# Substitutions in a minibinder against a Nocardioides cupin domain

The binder covered a mixed surface on its target, a cupin domain-containing protein from Nocardioides. This surface took in a C-terminal helix bearing methionine, alanine and threonine, neighboring strands rich in glutamate, and a hydrophobic patch around a loop. All structures and binding outcomes here came from computational prediction, and none was measured.

Target sequence: MAHRRGVARGSETTMRSSSTETTEGLEWGDLLVEFETFPAGLDTAPLLRGLPGDACPCPHWGYVLRGSFVVRYADHEETVSAGDAFYLQPGHVPVFLEETEMIEFSPITKMAEVMEVVTANATELEGVPWG

Starting binder, 94 residues: QSKIERLEKMAESIGEKGEEAKKNGNPKLFKFYFRLFKKGMRMAFRKSKFRSAFESLAASVSDDDDDFDYDKQGRKAKAALEAAAELLKKEEAQ

Co-folded model of the target and the binder:
């Protein structure tokens, strides 16, 4: 009966969406699994500068819980909306026109490499005027 | 050190972004940067022998508090990233 008290958020088998935006990613095999929320107005292009083609080389698989975003590729764009399962092939640049919540699966080693560049670029973006 | 320098730059940046979010009212963007840097820290230390210490530092800063004071949380995140940089310096010392 104890195993019926509820599925723990983030187990070996399941991961459940949280009302918080701080849900930690889990490593399931070689994949990083995350529930993420992106703010309205976020254009990821400045974060991806310096990666091949100034775009994300890490493939993502996922499902949109709410909101929508535009994915730019070198030669076309796609809109991904709530209710869509998606595959973002390498070379994508997401633009979030509204607040968007999704689950995303990514190869963890490639994601770690991308995150080094993304966090470095994020430190260069302005948050506070110089005194 | 690339990782140490990155943590130190993230620490400075999140402190500034927290202050800006409080002053100019973009808390959603601050929360995005806060999660981004927290994820960056975790991924940088996935294979570190100090991984559990880094996880504890990441967990010490929460963005789900309803009375969330963004410049206060920016300072807490800054301190956590600085502590993570010090742990990495210790890991690399003989």
């Amino acid at each position: 009966m104890a195993h019926r008290r509820g599925v723990a958020r983030g187990s070996e088998t399941t991961m459940r969406s949280s009302s918080t935006e701080t849900t930690e990613g889990l490593e399931w095999g070689d994949l990083l699994v995350e529930f993420e929320t992106f703010p309205a107005g976020l254009d990821t292009a400045p974060l991806l500068r310096g990666l091949p083609g100034d775009a994300c080389p890490c493939p993502h698989w996922g499902y949109v819980l709410r909101g929508s975003f535009v994915v730019r590729y070198a030669d076309h764009e796609e809109t991904v909306s709530a209710g869509d399962a998606f595959y973002l092939q390498p070379g994508h640049v997401p633009v979030f026109l509204e607040e968007t919540e999704m689950i995303e699966f990514s190869p963890i080693t490639k994601m770690a490499e991308v995150m080094e560049v993304v966090t470095a670029n994020a430190t260069e973006l302005e948050g506070v005027p110089w005194g | 050190q690339s990782k140490i320098e990155r943590l130190e730059k993230m620490a400075e940046s999140i402190g500034e972004k927290g202050e800006e979010a409080k002053k100019n009212g973009n808390p959603k963007l601050f929360k995005f940067y806060f999660r981004l840097f927290k994820k960056g820290m975790r991924m940088a230390f996935r294979k570190s022998k100090f991984r559990s210490a880094f996880e504890s530092l990441a967990a010490s800063v929460s963005d789900d508090d309803d009375d969330f004071d963004y410049d206060k949380q920016g300072r807490k995140a800054k301190a956590a990233l600085e502590a993570a940089a010090e742990l990495l310096k210790k890991e690399e010392a003989q």

At the start, binder helix 1 lay against the target's C-terminal helix, while helix 2 spanned that helix, the strands and the loop patch. Each step was compared with the current lead, initially the starting design. Residues below belong to the binder unless labeled as the target's.

## Step 1: p.Arg6His/p.Ser13Gly/p.Phe37Leu

In silico, this variant's affinity declined relative to the starting design. Phe37 in helix 2 had rested against target Thr119, Ala122 and Thr123, and leucine no longer reached the alanine. In helix 1, Gly13 gave up target Thr123, and position 6 moved from target Glu116 to Ala120. Thinner packing along the target helix was a plausible cause.

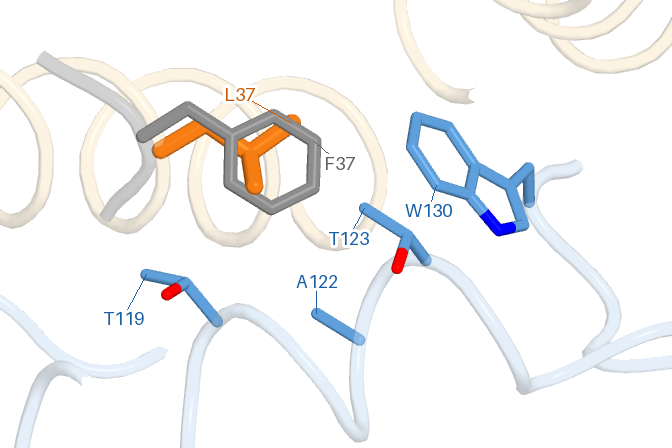
p.Phe37Leu, with the old side chain gray, the new one orange, and target Thr119, Ala122, Thr123 and Trp130 blue. Throughout, dashed lines are the polar contacts of just the one model drawn; a bond that most other predictions lack is treated as absent in the text.

## Step 2: p.Glu16Asp/p.Glu20Gly/p.Lys39Ser

The variant behaved as a severely compromised binder in the model. Lys39 in helix 2 had laid its aliphatic stem against target Met111 and Met115 and formed salt bridges with target Glu34 and Glu36. Short, uncharged serine did neither, and the pose shifted. Glu16 and Glu20 had made little contact, so losing the lysine probably mattered most.

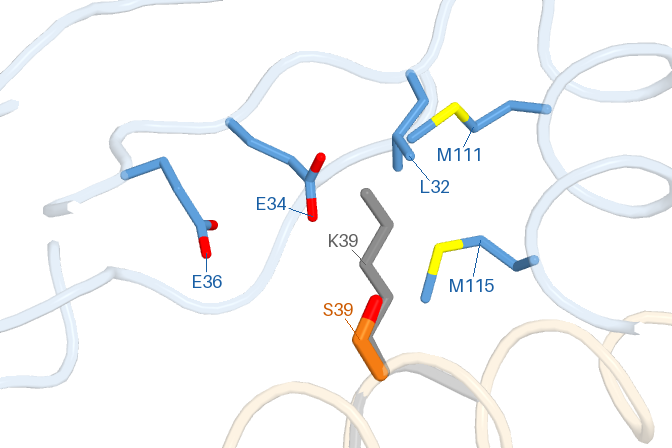
p.Lys39Ser beside target Glu34, Glu36, Met111 and Met115.

## Step 3: p.Phe37Met/p.Lys39Tyr

With these substitutions, predicted binding went down sharply. The binder could not be placed reliably, leaving no new contacts to inspect. The pair removed both the ring against the target helix and the positive charge facing the acidic strands, and their effects could not be separated.

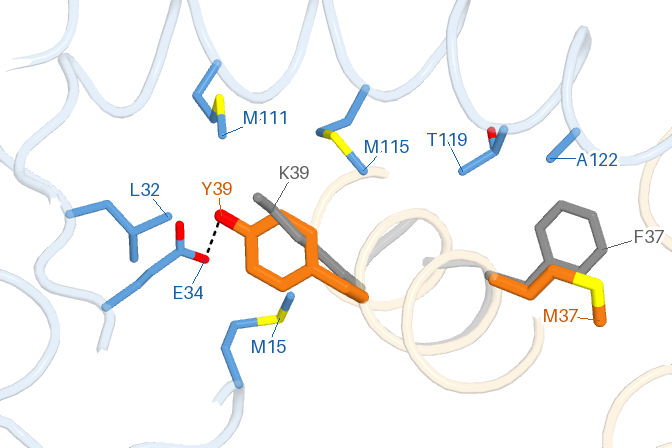
p.Phe37Met/p.Lys39Tyr with target Glu34, Met111, Met115, Thr119 and Ala122.

## Step 4: p.Ile4Val/p.Phe37Leu

The computed effect of this entry was unfavorable for binding. Position 4 stayed off the interface, while Leu37 kept target Thr119 but lost target Ala122 and Thr123. Together with step 1, this suggested that phenylalanine's broad ring covered these small side chains better than leucine could.

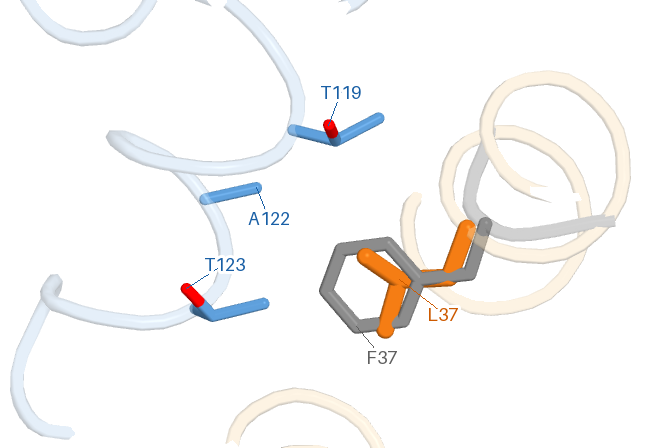
p.Phe37Leu facing target Thr119, Ala122 and Thr123.

## Step 5: p.Arg6Lys/p.Ser13Leu/p.Lys17Glu

Predicted affinity for the target decreased greatly. Lys17 in helix 1 had hydrogen-bonded to the backbone of target Ala122 and Leu125. Glutamate could not donate such bonds, and a helix's C-terminal end generally favors positive charge. Although Leu13 added contact with target Leu125, position 6 left target Glu116 and Phe37 lost packing, so the damage may have been shared.

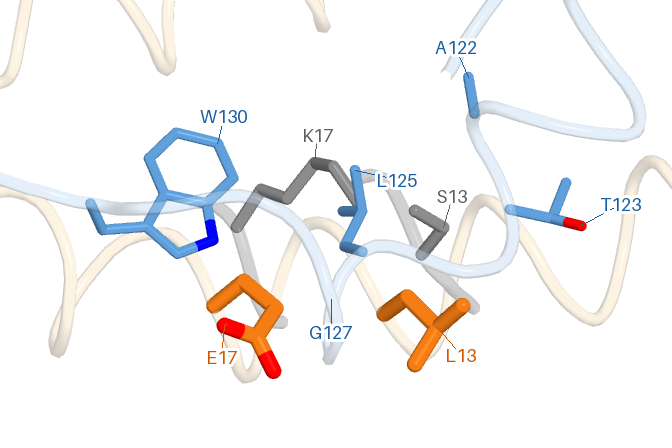
p.Ser13Leu/p.Lys17Glu near target Ala122, Thr123 and Leu125.

## Step 6: p.Leu29Phe/p.Gly40Tyr

In silico, affinity improved, and this variant became the current lead. Both helix 2 positions had only grazed the target. Phe29 now lay against target Pro39, Gly41, Leu42 and Trp130. Tyr40 covered target Met115, Glu116 and Thr119 and hydrogen-bonded to the glutamate. Either ring could have helped by burying more surface.

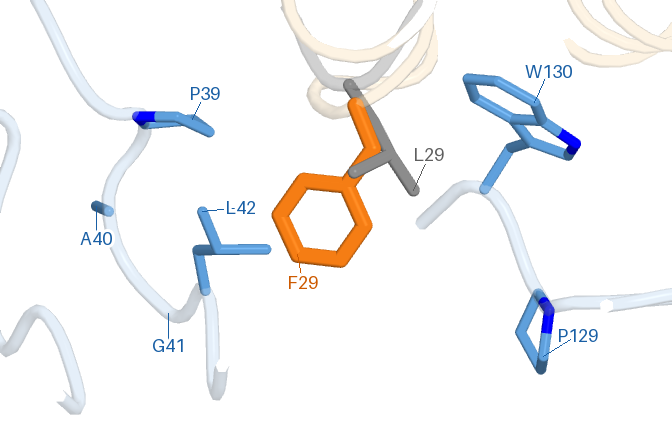
p.Leu29Phe among target Pro39, Gly41, Leu42 and Trp130.

## Step 7: p.Phe29Ala/p.Phe30His/p.Phe32Tyr

The modeled variant behaved as a far poorer binder, with no dependable placement. Alanine removed the ring at position 29, and tyrosine added a hydroxyl where Phe32 had nestled among target Phe38, Pro39, Leu42 and Leu47. Phe30 had made no stable contact. Disrupted packing on the hydrophobic patch was a reasonable inference, though no substitution was isolated.

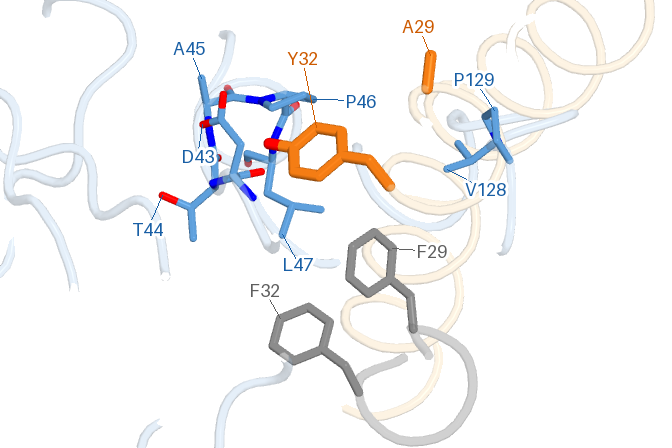
p.Phe29Ala/p.Phe32Tyr overlaid on the earlier pose, near target Pro46, Leu47 and Val128.

## Step 8: p.Glu20Leu/p.Asp63Thr

With this pair, predicted binding stayed put, and the lead was retained. Leu20 in helix 1 merely brushed target Glu126 and Gly127. In a binder loop, Thr63 grazed target Glu21 much as aspartate had. Both positions appeared peripheral.

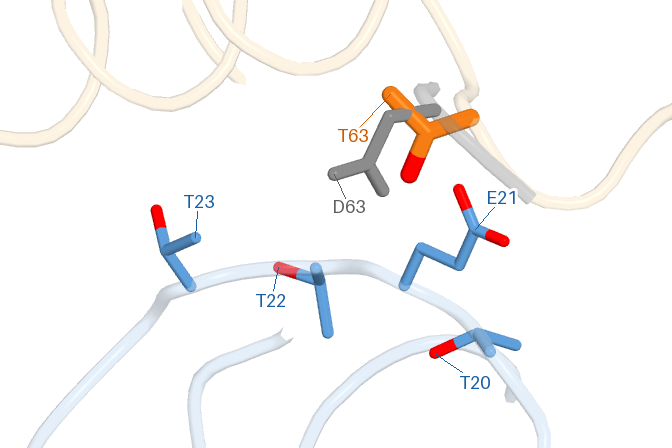
p.Asp63Thr beside target Thr20, Glu21, Thr22 and Thr23.

## Step 9: p.Pro27Gln/p.Phe29Leu

This entry was computed to be neutral for binding and was not kept. Position 27 remained out of contact. Leu29 gave up target Pro39, Gly41 and Leu42 but settled against target Pro129 and Trp130, while Lys28 regained a salt bridge to target Glu99. Tolerance of this reversion pointed to Tyr40 as the likelier source of the gain in step 6.

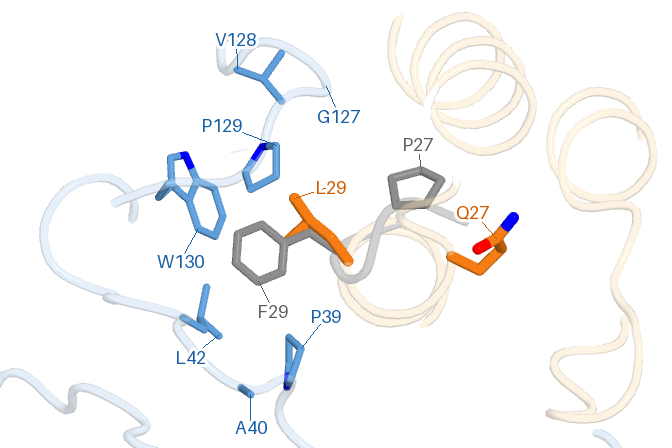
p.Pro27Gln/p.Phe29Leu with target Pro39, Leu42, Pro129 and Trp130.

## Step 10: p.Phe29Trp/p.Ser60Glu

The variant's predicted affinity decreased. Trp29 still met target Pro39, Gly41 and Leu42, but exchanged target Trp130 for Val128. Position 60 in helix 3 stayed clear of the interface. The contacts did not explain the decline well, although extra bulk or added negative charge against an acidic target may have contributed.

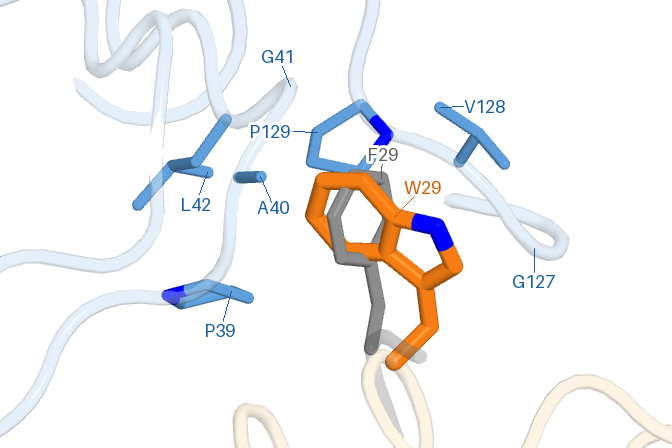
p.Phe29Trp among target Pro39, Gly41, Leu42 and Val128.

## Step 11: p.Met43Lys/p.Asp63Ser

In silico, affinity fell below that of the current lead. Met43 in helix 2 had occupied a nonpolar site formed by target Leu32, Met111 and Ala112. Lysine instead paired with target Glu116, which lost its bonds to binder Lys3 and Arg6. Since position 63 had tolerated change before, the vacated hydrophobic site was the likelier cause.

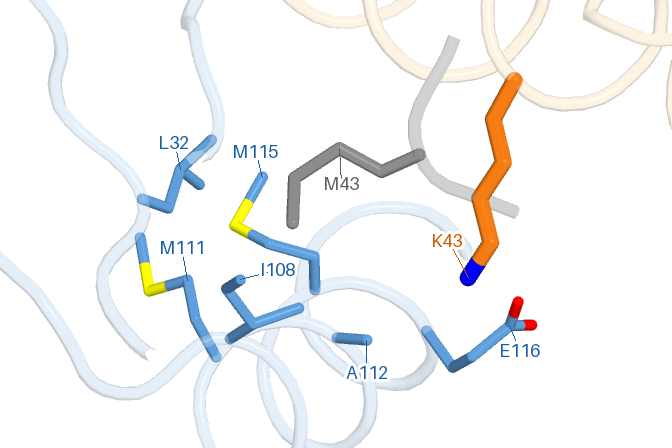
p.Met43Lys near target Leu32, Met111, Ala112 and Glu116.

## Step 12: p.Glu16Arg/p.Phe30Leu/p.Lys38Ser

This variant behaved as an improved binder in the model and became the current lead. Glu16 in helix 1 had sat close to target Glu126, and arginine turned that like-charge pairing into a salt bridge. Neither Leu30 nor Ser38 held a stable contact. Charge reversal was the most visible explanation, but it was not tested alone.

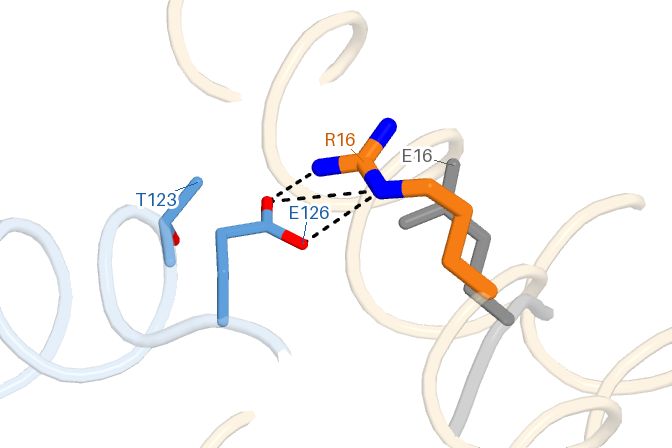
p.Glu16Arg beside target Thr123 and Glu126.

## Step 13: p.Glu20Asn/p.Lys31Arg/p.Arg51Leu

With these substitutions, one in each of helices 1 to 3, predicted binding went down. None of the positions had more than a glancing contact before or after. Elsewhere, Tyr40 lost its hydrogen bond to target Glu116, and Met10 and Phe37 lost packing, while Arg6 and Arg46 gained polar contacts. The cause remained unclear.

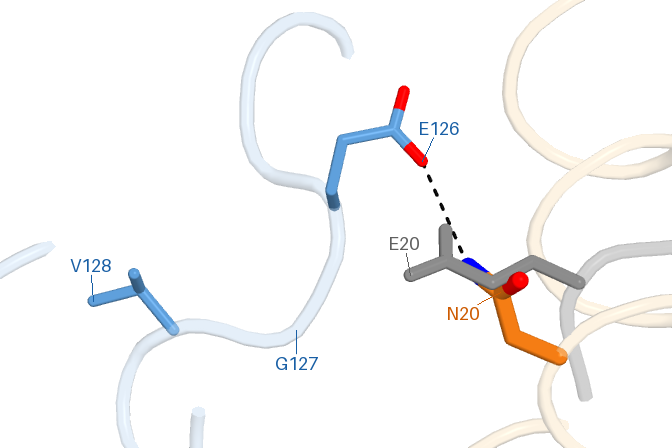
p.Glu20Asn near target Glu126, Gly127 and Val128.

## Step 14: p.Phe32Trp/p.Asp65Ala

The computed effect was neutral for binding, leaving the lead unchanged. Trp32 kept target Pro39, Leu42 and Leu47 but lost target Phe38, and loop position 65 stayed out of contact. The hydrophobic patch apparently accepted a larger ring here without rewarding it.

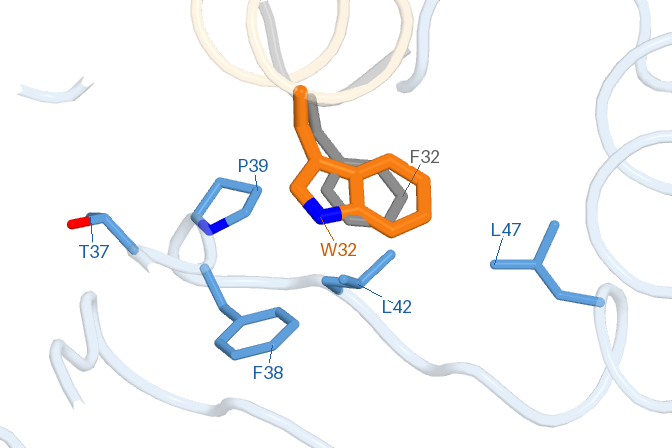
p.Phe32Trp with target Phe38, Pro39, Leu42 and Leu47.

## Step 15: p.Lys28Trp/p.Arg35Leu

Predicted affinity decreased steeply, and no trustworthy complex emerged. In helix 2, Lys28 had only skimmed target Pro39, Ala40 and Trp130, and Arg35 had skimmed target Glu21 and Thr37. Such light contacts did not account for the result, though losing positive charge near an acidic surface might have.

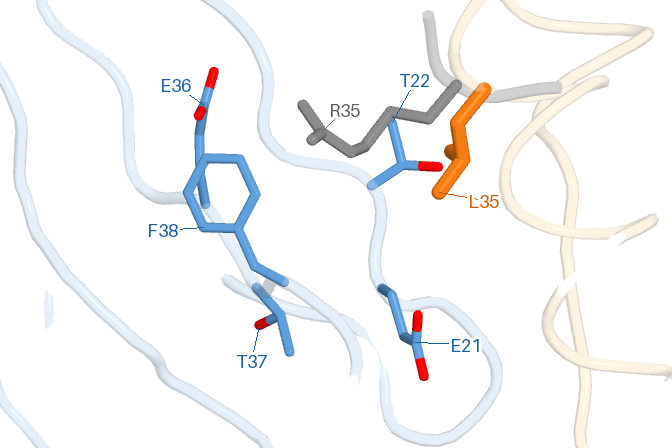
p.Arg35Leu overlaid on the earlier pose, near target Glu21, Glu36 and Thr37.

## Step 16: p.Arg35Gln/p.Arg46Glu

In silico, affinity dropped far below the current lead's, again without a reliable placement. Loop residue Arg46 had leaned on target Ile108 and, in the starting design, paired with target Glu27. Steps 15 and 16 both removed Arg35 along with another positive charge, so either that arginine or overall charge could have been decisive.

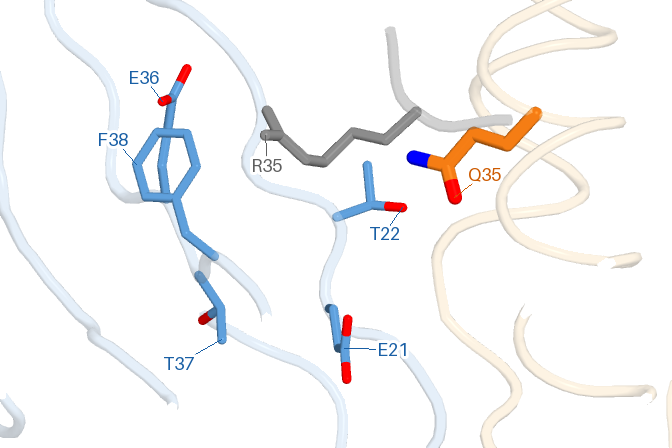
p.Arg35Gln overlaid on the earlier pose, beside target Glu21, Glu36 and Thr37.

## Step 17: p.Ser13Gln/p.Tyr40Asn

The variant was modeled as a much weaker binder, and its pose shifted. Gln13 still touched target Thr123 but lost serine's hydrogen bond to its backbone. Asn40 contacted target Met115 and hydrogen-bonded to target Thr119 and the Glu116 backbone. These bonds apparently could not replace an aromatic ring, although position 13 may also have contributed.

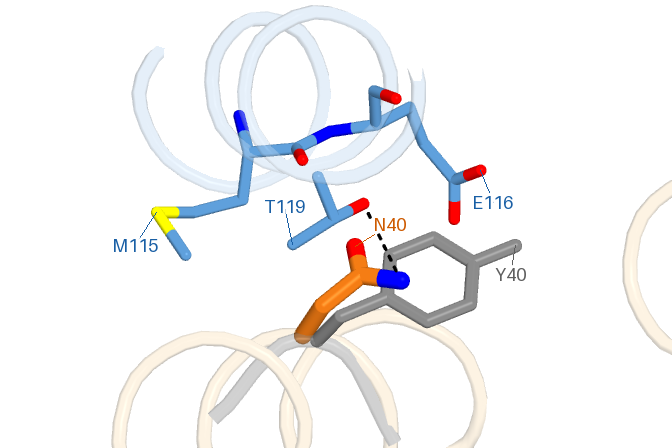
p.Tyr40Asn facing target Met115, Glu116 and Thr119.

## Step 18: p.Lys9Glu/p.Arg16Gly/p.Lys28Gln

With these substitutions, predicted binding held level, and the lead was retained. Position 9 still grazed target Thr123, Gln28 settled against target Pro39, and Gly16 lost the salt bridge to target Glu126. Step 12 may therefore have owed more to removing repulsion than to forming that bridge, unless the other changes here compensated.

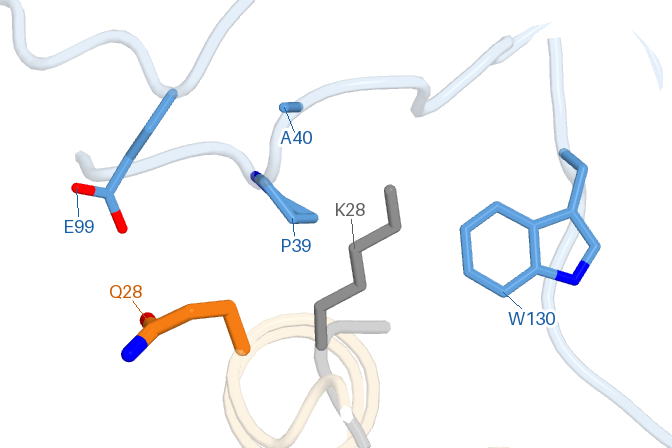
p.Lys28Gln near target Pro39, Ala40, Glu99 and Trp130.

## The final design

The best design came from step 12 and carried p.Glu16Arg/p.Leu29Phe/p.Phe30Leu/p.Lys38Ser/p.Gly40Tyr. It was predicted to bind far better than the start, with a confidently modeled interface.

Final sequence: QSKIERLEKMAESIGRKGEEAKKNGNPKFLKFYFRLFSKYMRMAFRKSKFRSAFESLAASVSDDDDDFDYDKQGRKAKAALEAAAELLKKEEAQ

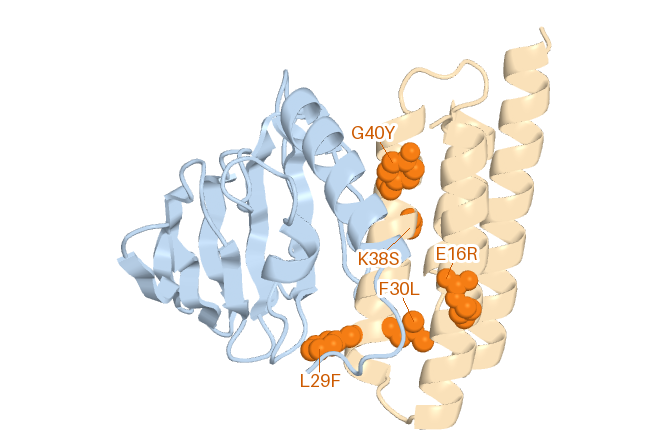
The final complex, with the target pale blue, the binder pale orange, and side chains that differ from the start as orange spheres.

## What the predictions favored

Binder helix 2 carried most of the interface. Against the target's C-terminal helix, the predictions favored aromatic rings at Phe37 and Tyr40, with nonpolar Met43 beside target Leu32, Met111 and Ala112. Lys39 suited the boundary between target methionines and glutamates. The loop patch accepted phenylalanine or tryptophan at binder position 32, and phenylalanine or leucine at 29. Tyr33 and Leu36 also made contact but were never varied.

In helix 1, the favored designs kept Ser13 and Lys17 as hydrogen-bond donors to the target backbone and had no acidic residue at position 16.

Because substitutions came in groups, the cautions remained inferences. The predictions argued against shrinking positions 37, 39 or 40, charging position 43, enlarging position 29 to tryptophan, or stripping positive charge from Lys17, Arg35 and Arg46 when facing this acidic target.